The target is a DUF4387 domain-containing protein.

Target sequence: MRLEDLCAVCRSKNAGPFLITLDMIFKDPAAYGVVAAGRLITRELVADRYRIPPDDVVAIEYIDGLNAVKASYKRRVPAGSPGDPDCYGMNQEAPLLDISFPAELFNR

Starting minibinder sequence: GKGLIEVDGVLAFYEQEDDSDVIDVLMKTKDGIIVDIQIQPGKPEILKIENHLDVTIPVDDVKNLSKEEIKELVKKAIREVLELLNQ

This is the structural model for those sequences.
């Protein structure tokens, strides 16, 4: 099952000028529970998808009350600086969307 | 600091990385609107795409705040955004 299909929202945004945050808000609390229990979204996974060092992924938070995973990583350039292709940070979620998990983890 | 907080029946998660100039708040309104609030120095900003609202609430400084000061600032910010959405 693809992360895009599991999430109601999968979005990026700025968190100040030096960080991007990724919000993965799940459609189904049960699906969130599977992902959270297994800690399936890892620093290494995010770093690999974004082609950055794992140390540049500064946080991954599992937010049980919101059925959400929040990941933050260092920008290559500060927001709005010369050479910044995405000054609001709102166009960076695509590397997450086709992450897939075995469908058996989400059995009925 | 980070944590869960409830304001006027709305659950929110706030987070500030060490030495960060921003406190980030994620919440879902009762109407189902996803709201991200950035409490940081700079200019106010509101961006809306589909069912997602990004709000920047300007403050002079968020570094070196106590845990209690962060919570009060977050509560104030959440109330301001909820009030704005009822206009």
């Amino acid at each position: 099952m693809r992360l895009e299909d599991l999430c109601a929202v999968c979005r990026s945004k700025n968190a100040g000028p030096f960080l991007i945050t990724l919000d993965m808000i799940f459609k189904d609390p049960a699906a969130y529970g599977v992902v959270a229990a297994g800690r399936l979204i890892t620093r290494e996974l995010v770093a690999d998808r974004y082609r950055i060092p794992p140390d540049d992924v500064v946080a991954i938070e599992y937010i049980d009350g919101l059925n959400a995973v929040k990941a933050s990583y260092k920008r290559r350039v500060p927001a709005g600086s010369p050479g910044d292709p995405d000054c609001y940070g709102m166009n960076q979620e695509a590397p997450l969307l086709d992450i897939s998990f075995p469908a058996e983890l989400f059995n009925r | 600091g980070k944590g869960l907080i409830e304001v006027d029946g709305v659950l929110a998660f706030y987070e500030q990385e060490d030495d960060s100039d921003v406190i980030d708040v994620l919440m879902k309104t009762k109407d189902g609107i996803i709201v991200d609030i950035q409490i940081q120095p700079g200019k106010p900003e509101i961006l809306k795409i589909e069912n997602h609202l990004d709000v920047t609430i300007p403050v002079d400084d968020v570094k070196n705040l106590s845990k209690e000061e962060i919570k009060e600032l977050v509560k104030k910010a959440i109330r301001e955004v909820l009030e704005l959405l009822n206009q």

Every structure described here, and every conclusion about binding, comes from computational prediction rather than measurement.

## Variant 1: H52K

The binder's His52, on strand 6, rested against target Arg11. The predicted effect of H52K was neutral for binding, and the starting design remained the running best. Lys52 lay against target Val9 and formed a salt bridge with Asp23, but also sat near Lys13. The attraction and repulsion may have roughly cancelled.

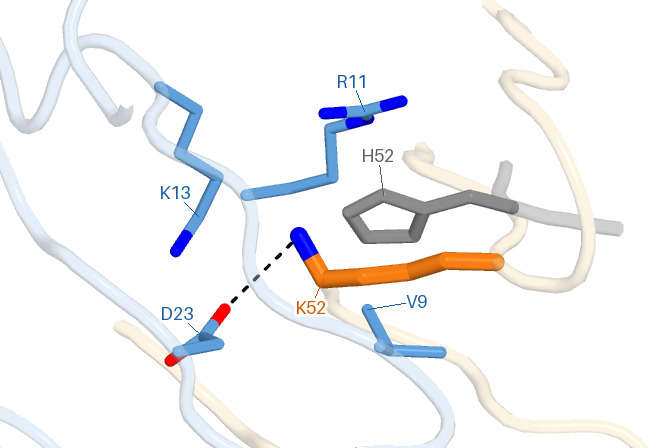
H52K beside target Val9, Arg11, Lys13 and Asp23, with the old side chain gray, the new one orange and target residues blue. Only one of the repeated predictions is pictured each time, with dashes for its possible hydrogen bonds; the text follows the consensus of the predictions, so the two can differ.

## Variant 2: V22S, D24Y, L26D

On binder strand 3, Val22 touched target Ala15 and Gly16, Asp24 formed salt bridges with Lys13 and Lys70, and Leu26 met Leu66. The variant's predicted interface was far worse than that of the running best, and it could not be placed reliably. Losing nonpolar contacts and a charge partner together probably cost too much, though no single change can be blamed.

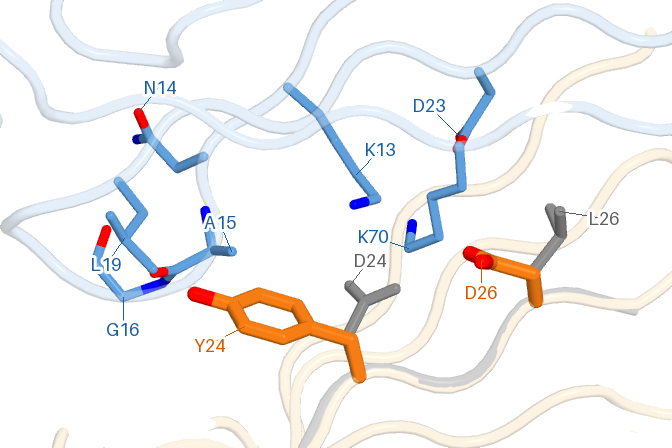
L26D and D24Y, laid onto the earlier design's pose, with target Lys13, Asp23 and Lys70.

## Variant 3: Q38S

Gln38, on binder strand 4, only grazed target Lys13 and Asn14. With Q38S, the binder was predicted to bind much like the running best, and the change was not kept. Serine grazed the same residues, suggesting that glutamine contributed little in this design.

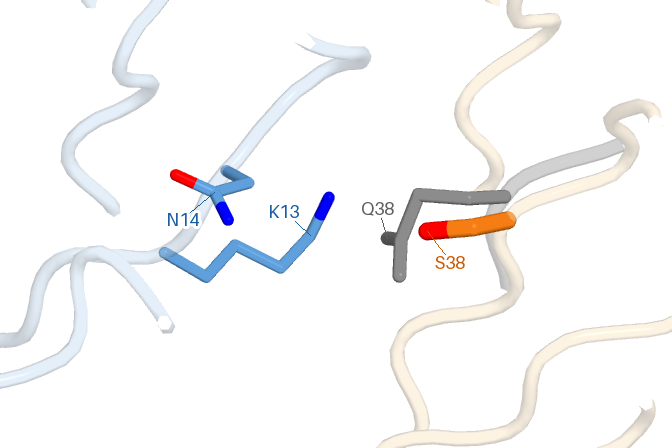
Q38S near target Lys13 and Asn14.

## Variant 4: S20F

Ser20 sat in a binder loop with no consistent target contact. The predicted effect of S20F was strongly favorable, and this variant became the running best. Phe20 lay against target Phe18, Leu19 and Lys74. Elsewhere, binder Glu15 gained a salt bridge with target Lys70 and binder His52 reached target Val9, while binder Val22 left target Gly16. The large ring probably covered a hydrophobic patch that serine was too small and polar to use.

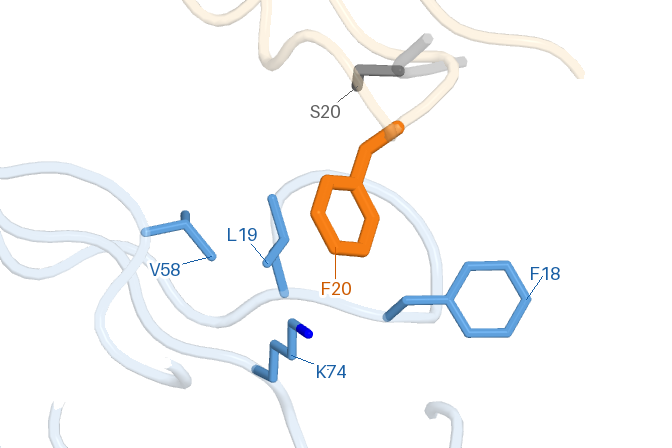
S20F with target Phe18, Leu19, Val58 and Lys74.

## Variant 5: E15Q

Glu15, on binder strand 2, paired with target Lys70 but also pressed against the like-charged Glu61. The modelled interface with E15Q was far worse than that of the running best, with no dependable placement. Glutamine keeps the shape and drops the charge, so this particular design may have needed the salt bridge more than it suffered from the repulsion.

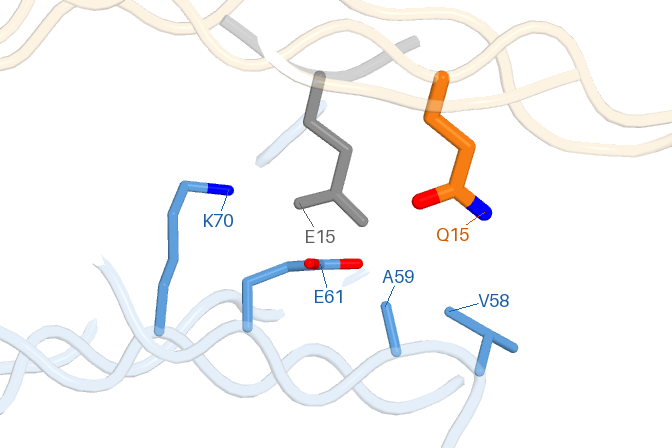
E15Q, laid onto the earlier design's pose, near target Glu61 and Lys70.

## Variant 6: L11V, I34W, E45V

In the binder, Leu11 touched target Gly65, Ile34 met Ile25, and Glu45 brushed Tyr88. The variant was predicted to bind about as tightly as the running best and was not kept. Trp34 spanned target Ile25 and Leu66, Val11 only skimmed Leu66, and Val45 had no lasting contact. Target Met90 exchanged binder Ile49 for Asp54 as its neighbor. Small gains and losses may have balanced.

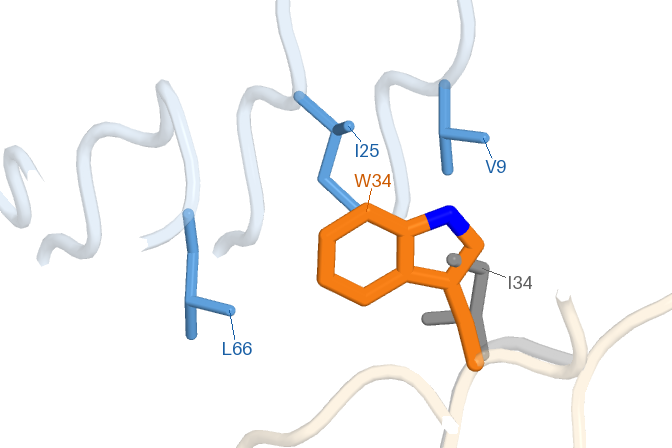
I34W with target Val9, Ile25 and Leu66.

## Variant 7: Q38S

Q38S was now made on the binder carrying Phe20, where Gln38 lightly touched target Lys13, Asn14 and Ala15. The predicted effect was unfavorable, so it was dropped. Ser38 made a hydrogen bond to target Lys13, and the contacts do not explain why a previously neutral change now did harm.

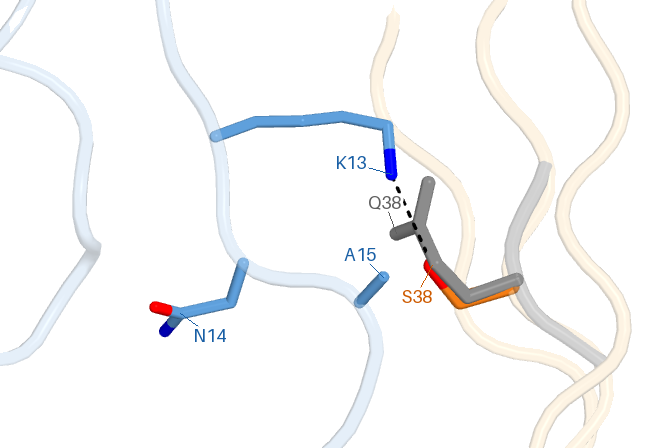
Q38S near target Lys13, Asn14 and Ala15.

## Variant 8: E17F

Glu17, on binder strand 2, lay against target Leu19. With E17F, the predicted interface was better than that of the running best, and the change was carried forward alongside S20F. Phe17 kept target Leu19 and added Val58 and Ser72. A ring likely suited this largely nonpolar surface better than a carboxylate, which is costly to strip of water.

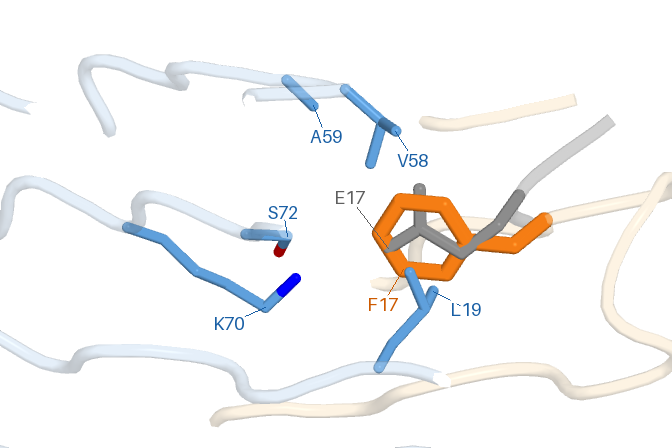
E17F with target Leu19, Val58 and Ser72.

## Variant 9: K2R, F13I, F17Y

The binder's Lys2 formed a salt bridge with target Glu61, its Phe13 covered Glu61, Ile63 and Lys70, and its Phe17 met Leu19, Val58 and Ser72. The variant was predicted to bind far more loosely than the running best, and its position was uncertain. Even conservative changes can disturb a close fit: isoleucine loses the flat ring, tyrosine adds a hydroxyl and arginine is bulkier. Any could have been responsible.

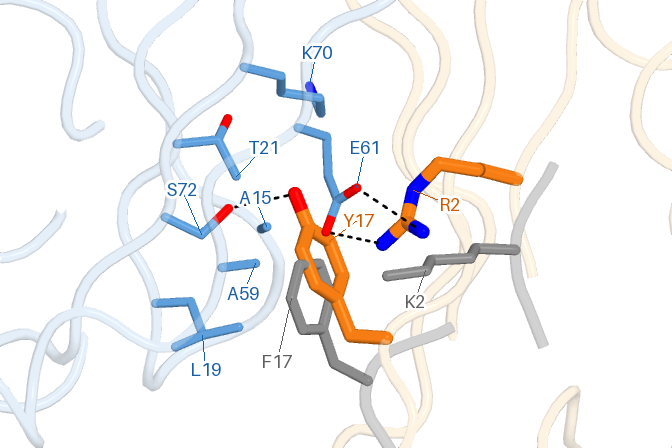
F17Y and K2R with target Leu19, Glu61, Lys70 and Ser72.

## Variant 10: F17Y, F20H, I34V

Binder Phe17 and Phe20 shared target Leu19 and Val58, with Phe20 also reaching Phe18 and Lys74, while binder Ile34 touched target Ile25. The predicted effect was strongly unfavorable, and no trustworthy arrangement emerged. Making both rings more polar plausibly weakened the hydrophobic patch, although the shorter Val34 may have contributed.

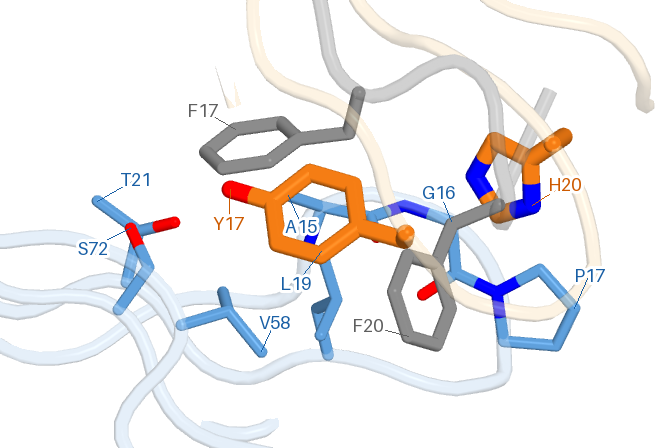
F17Y and F20H, laid onto the earlier design's pose, with target Leu19, Val58 and Ser72.

## Variant 11: I34Q, E45M, H52D

Binder Ile34 met target Ile25, and binder Glu45 brushed target Tyr88. The binder's His52 lay against target Val9 and Arg11, hydrogen bonding to the latter. The computed interface was far worse than that of the running best. Gln34 kept target Ile25 and gained Val9 and a backbone hydrogen bond with Arg11, but Met45 found no stable partner and Asp52 only grazed Met90. Losing histidine's contacts may have mattered, as may a new repulsion between binder Asp24 and target Asp23.

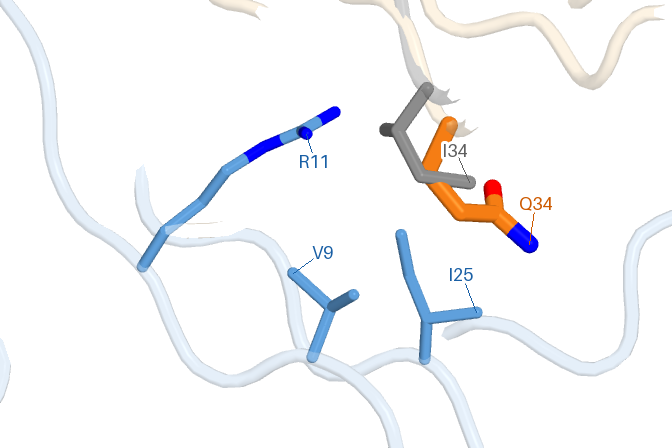
I34Q with target Val9, Arg11 and Ile25.

## Variant 12: E15Q, H52K, V55A

Binder Glu15 still sat between target Glu61 and Lys70, binder His52 touched target Val9 and Arg11, and binder Val55 had no regular contact. The variant was predicted to bind more tightly and became the running best, with all three changes retained.

Gln15 hydrogen bonded to target Glu61, replacing a repulsion. Lys52 lay along target Arg11 and formed a salt bridge with Asp23, while Ala55 made no steady contact. Binder Asp24 and Asp36 lost their salt bridges to target Lys13, and Asp36 gained one to Lys70. That new pairing, or the Phe17 now present, may have made the charge at position 15 dispensable. Since E15Q alone had been harmful and H52K neutral in earlier designs, the credit belongs to the combination in this setting.

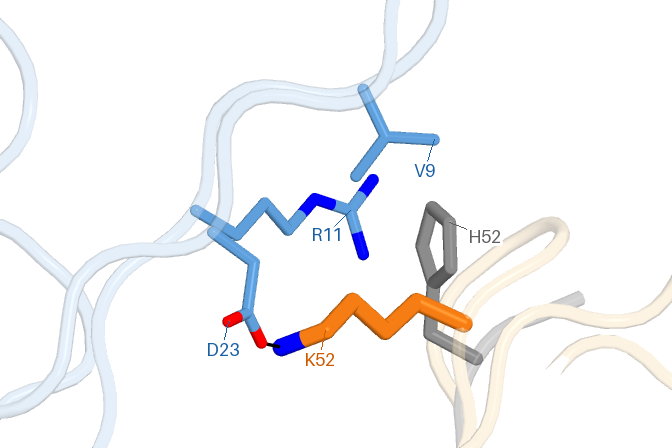
H52K with target Val9, Arg11 and Asp23.

## Variant 13: F13Y, L26F, E45D

Binder Phe13 covered target Glu61 and Ile63, and binder Leu26 touched target Asp23, Ile25 and Leu66. The binder's Glu45 now paired with target Lys13 and leaned on Tyr88. The predicted effect was unfavorable. Tyr13 added a hydrogen bond to target Glu61, and Phe26 also reached Ile63, Ala68 and Lys70. However, the shorter Asp45 lost its salt bridge, and binder Ile49 lost a backbone hydrogen bond with target Arg11. These losses may have outweighed the wider contact.

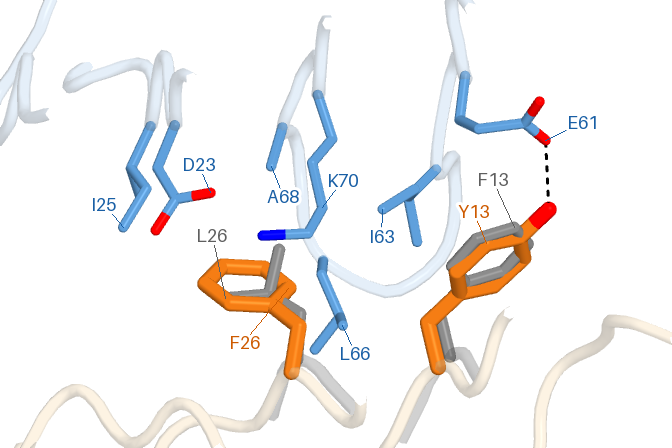
L26F and F13Y with target Ile25, Glu61, Ile63 and Leu66.

## Variant 14: D24S

Binder Asp24 lay against target Lys70 and formed a salt bridge with it. With D24S, the predicted interface was far worse than that of the running best, and the binder had no reliable placement. This single change suggests that the carboxylate was an anchor, consistent with the earlier variant containing D24Y.

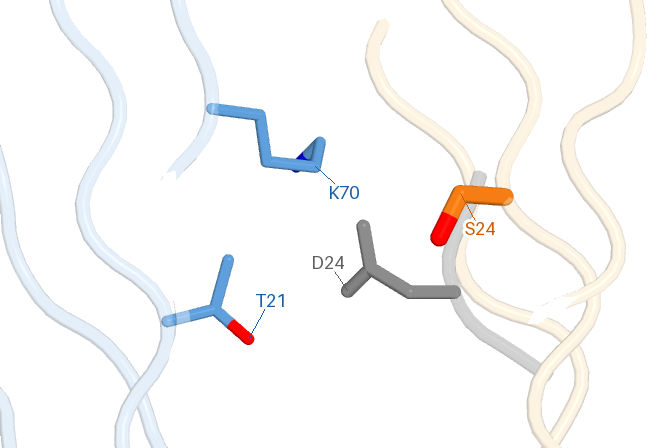
D24S, laid onto the earlier design's pose, near target Thr21 and Lys70.

## Variant 15: L4A, M27N, E50N

The binder's Leu4 and Met27 only brushed target Ile63 and Leu66, respectively, while its loop residue Glu50 formed a salt bridge with Arg11. The variant was predicted to bind far more loosely than the running best. Ala4 and Asn50 had no persistent contacts, and Asn27 still grazed target Leu66. Binder Glu45 and Leu47 also left target Tyr88, and Glu45 lost Lys13. Removing the charge at 50 may have loosened that region, though replacing two hydrophobic residues could also have disturbed the binder's fold.

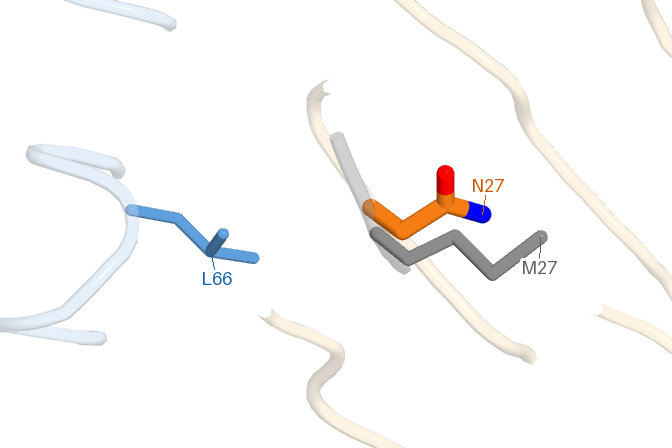
M27N near target Leu66.

## Variant 16: E45R, I49E, E50G

Binder Glu45 touched target Tyr88 and paired with Lys13, while binder Ile49 and Glu50 held target Arg11 through a backbone hydrogen bond and a salt bridge. The predicted effect was strongly unfavorable. Arg45 kept only target Tyr88, Glu49 skimmed Met90, and Gly50 had no stable contact. The binder shifted, and its Gln15 lost target Glu61. Removing the acidic partners of target Lys13 and Arg11 probably helped dislodge it.

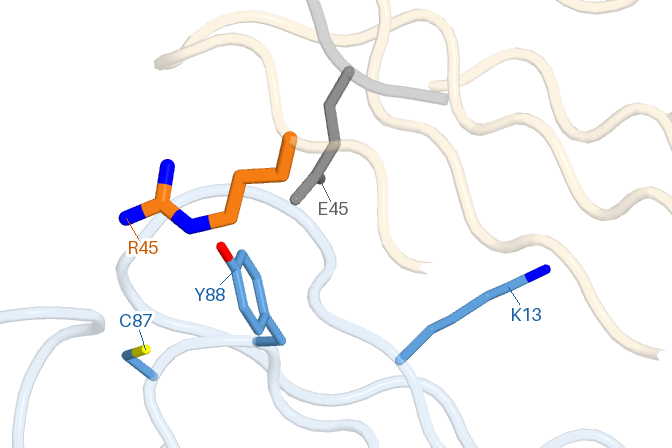
E45R with target Lys13, Cys87 and Tyr88.

## Variant 17: F17S, L26S, D36Q

Binder Phe17 covered target Leu19, Val58, Ala59 and Ser72, and binder Leu26 touched target Asp23, Ile25 and Leu66. The binder's Asp36 paired with target Lys70 while sitting near Asp23. The modelled interface was far worse than that of the running best, with no credible placement. The serines probably left nonpolar surfaces uncovered and glutamine could not keep the salt bridge, but their effects cannot be separated.

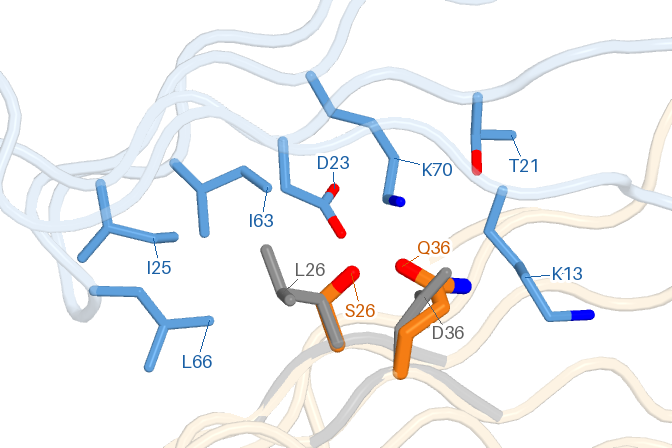
L26S and D36Q, laid onto the earlier design's pose, with target Asp23, Ile25, Leu66 and Lys70.

## The final design

Variant 12 was the overall best, carrying E15Q, E17F, S20F, H52K and V55A. It was predicted to bind far better than the starting design, with a confidently modelled interface.

Final sequence: GKGLIEVDGVLAFYQQFDDFDVIDVLMKTKDGIIVDIQIQPGKPEILKIENKLDATIPVDDVKNLSKEEIKELVKKAIREVLELLNQ

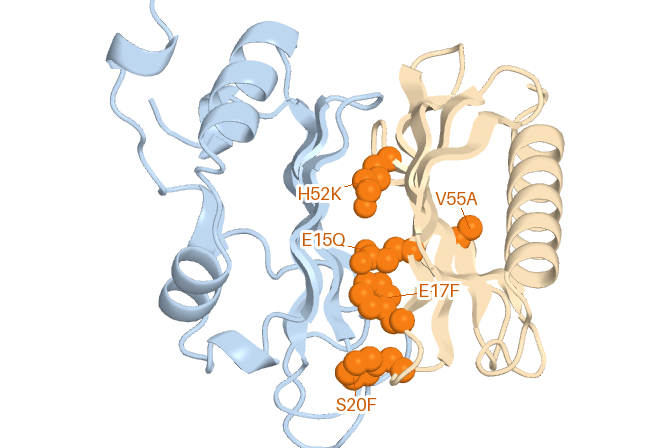
The final complex, with the target pale blue, the binder pale orange and side chains that differ from the start as orange spheres.

## What this target wants

The predictions favored phenylalanine at binder positions 17 and 20, covering the target patch around Phe18, Leu19 and Val58. Each improved the design as a single change. Nonpolar binder residues Phe13, Leu26 and Ile34 covered the target surface around Ile63, Leu66 and Ile25, and variants that enlarged them brought no predicted gain.

The predictions also favored matched charges. Target Lys70 was met by binder Asp24, the best-supported case, and by Asp36. Binder Glu45 and Glu50 paired with target Lys13 and Arg11, and binder Lys2 and Lys52 with target Glu61 and Asp23, although these pairs lack comparable support from single changes. Glutamine at binder position 15 was favored only in the final combination.

The models argued against removing the acid at binder position 24 and, less directly, against small or more polar residues on the hydrophobic patches or stripping the acids facing target Arg11 and Lys13. Extra contacts did not guarantee better predicted binding, and the same change could fare differently once the rest of the binder had changed.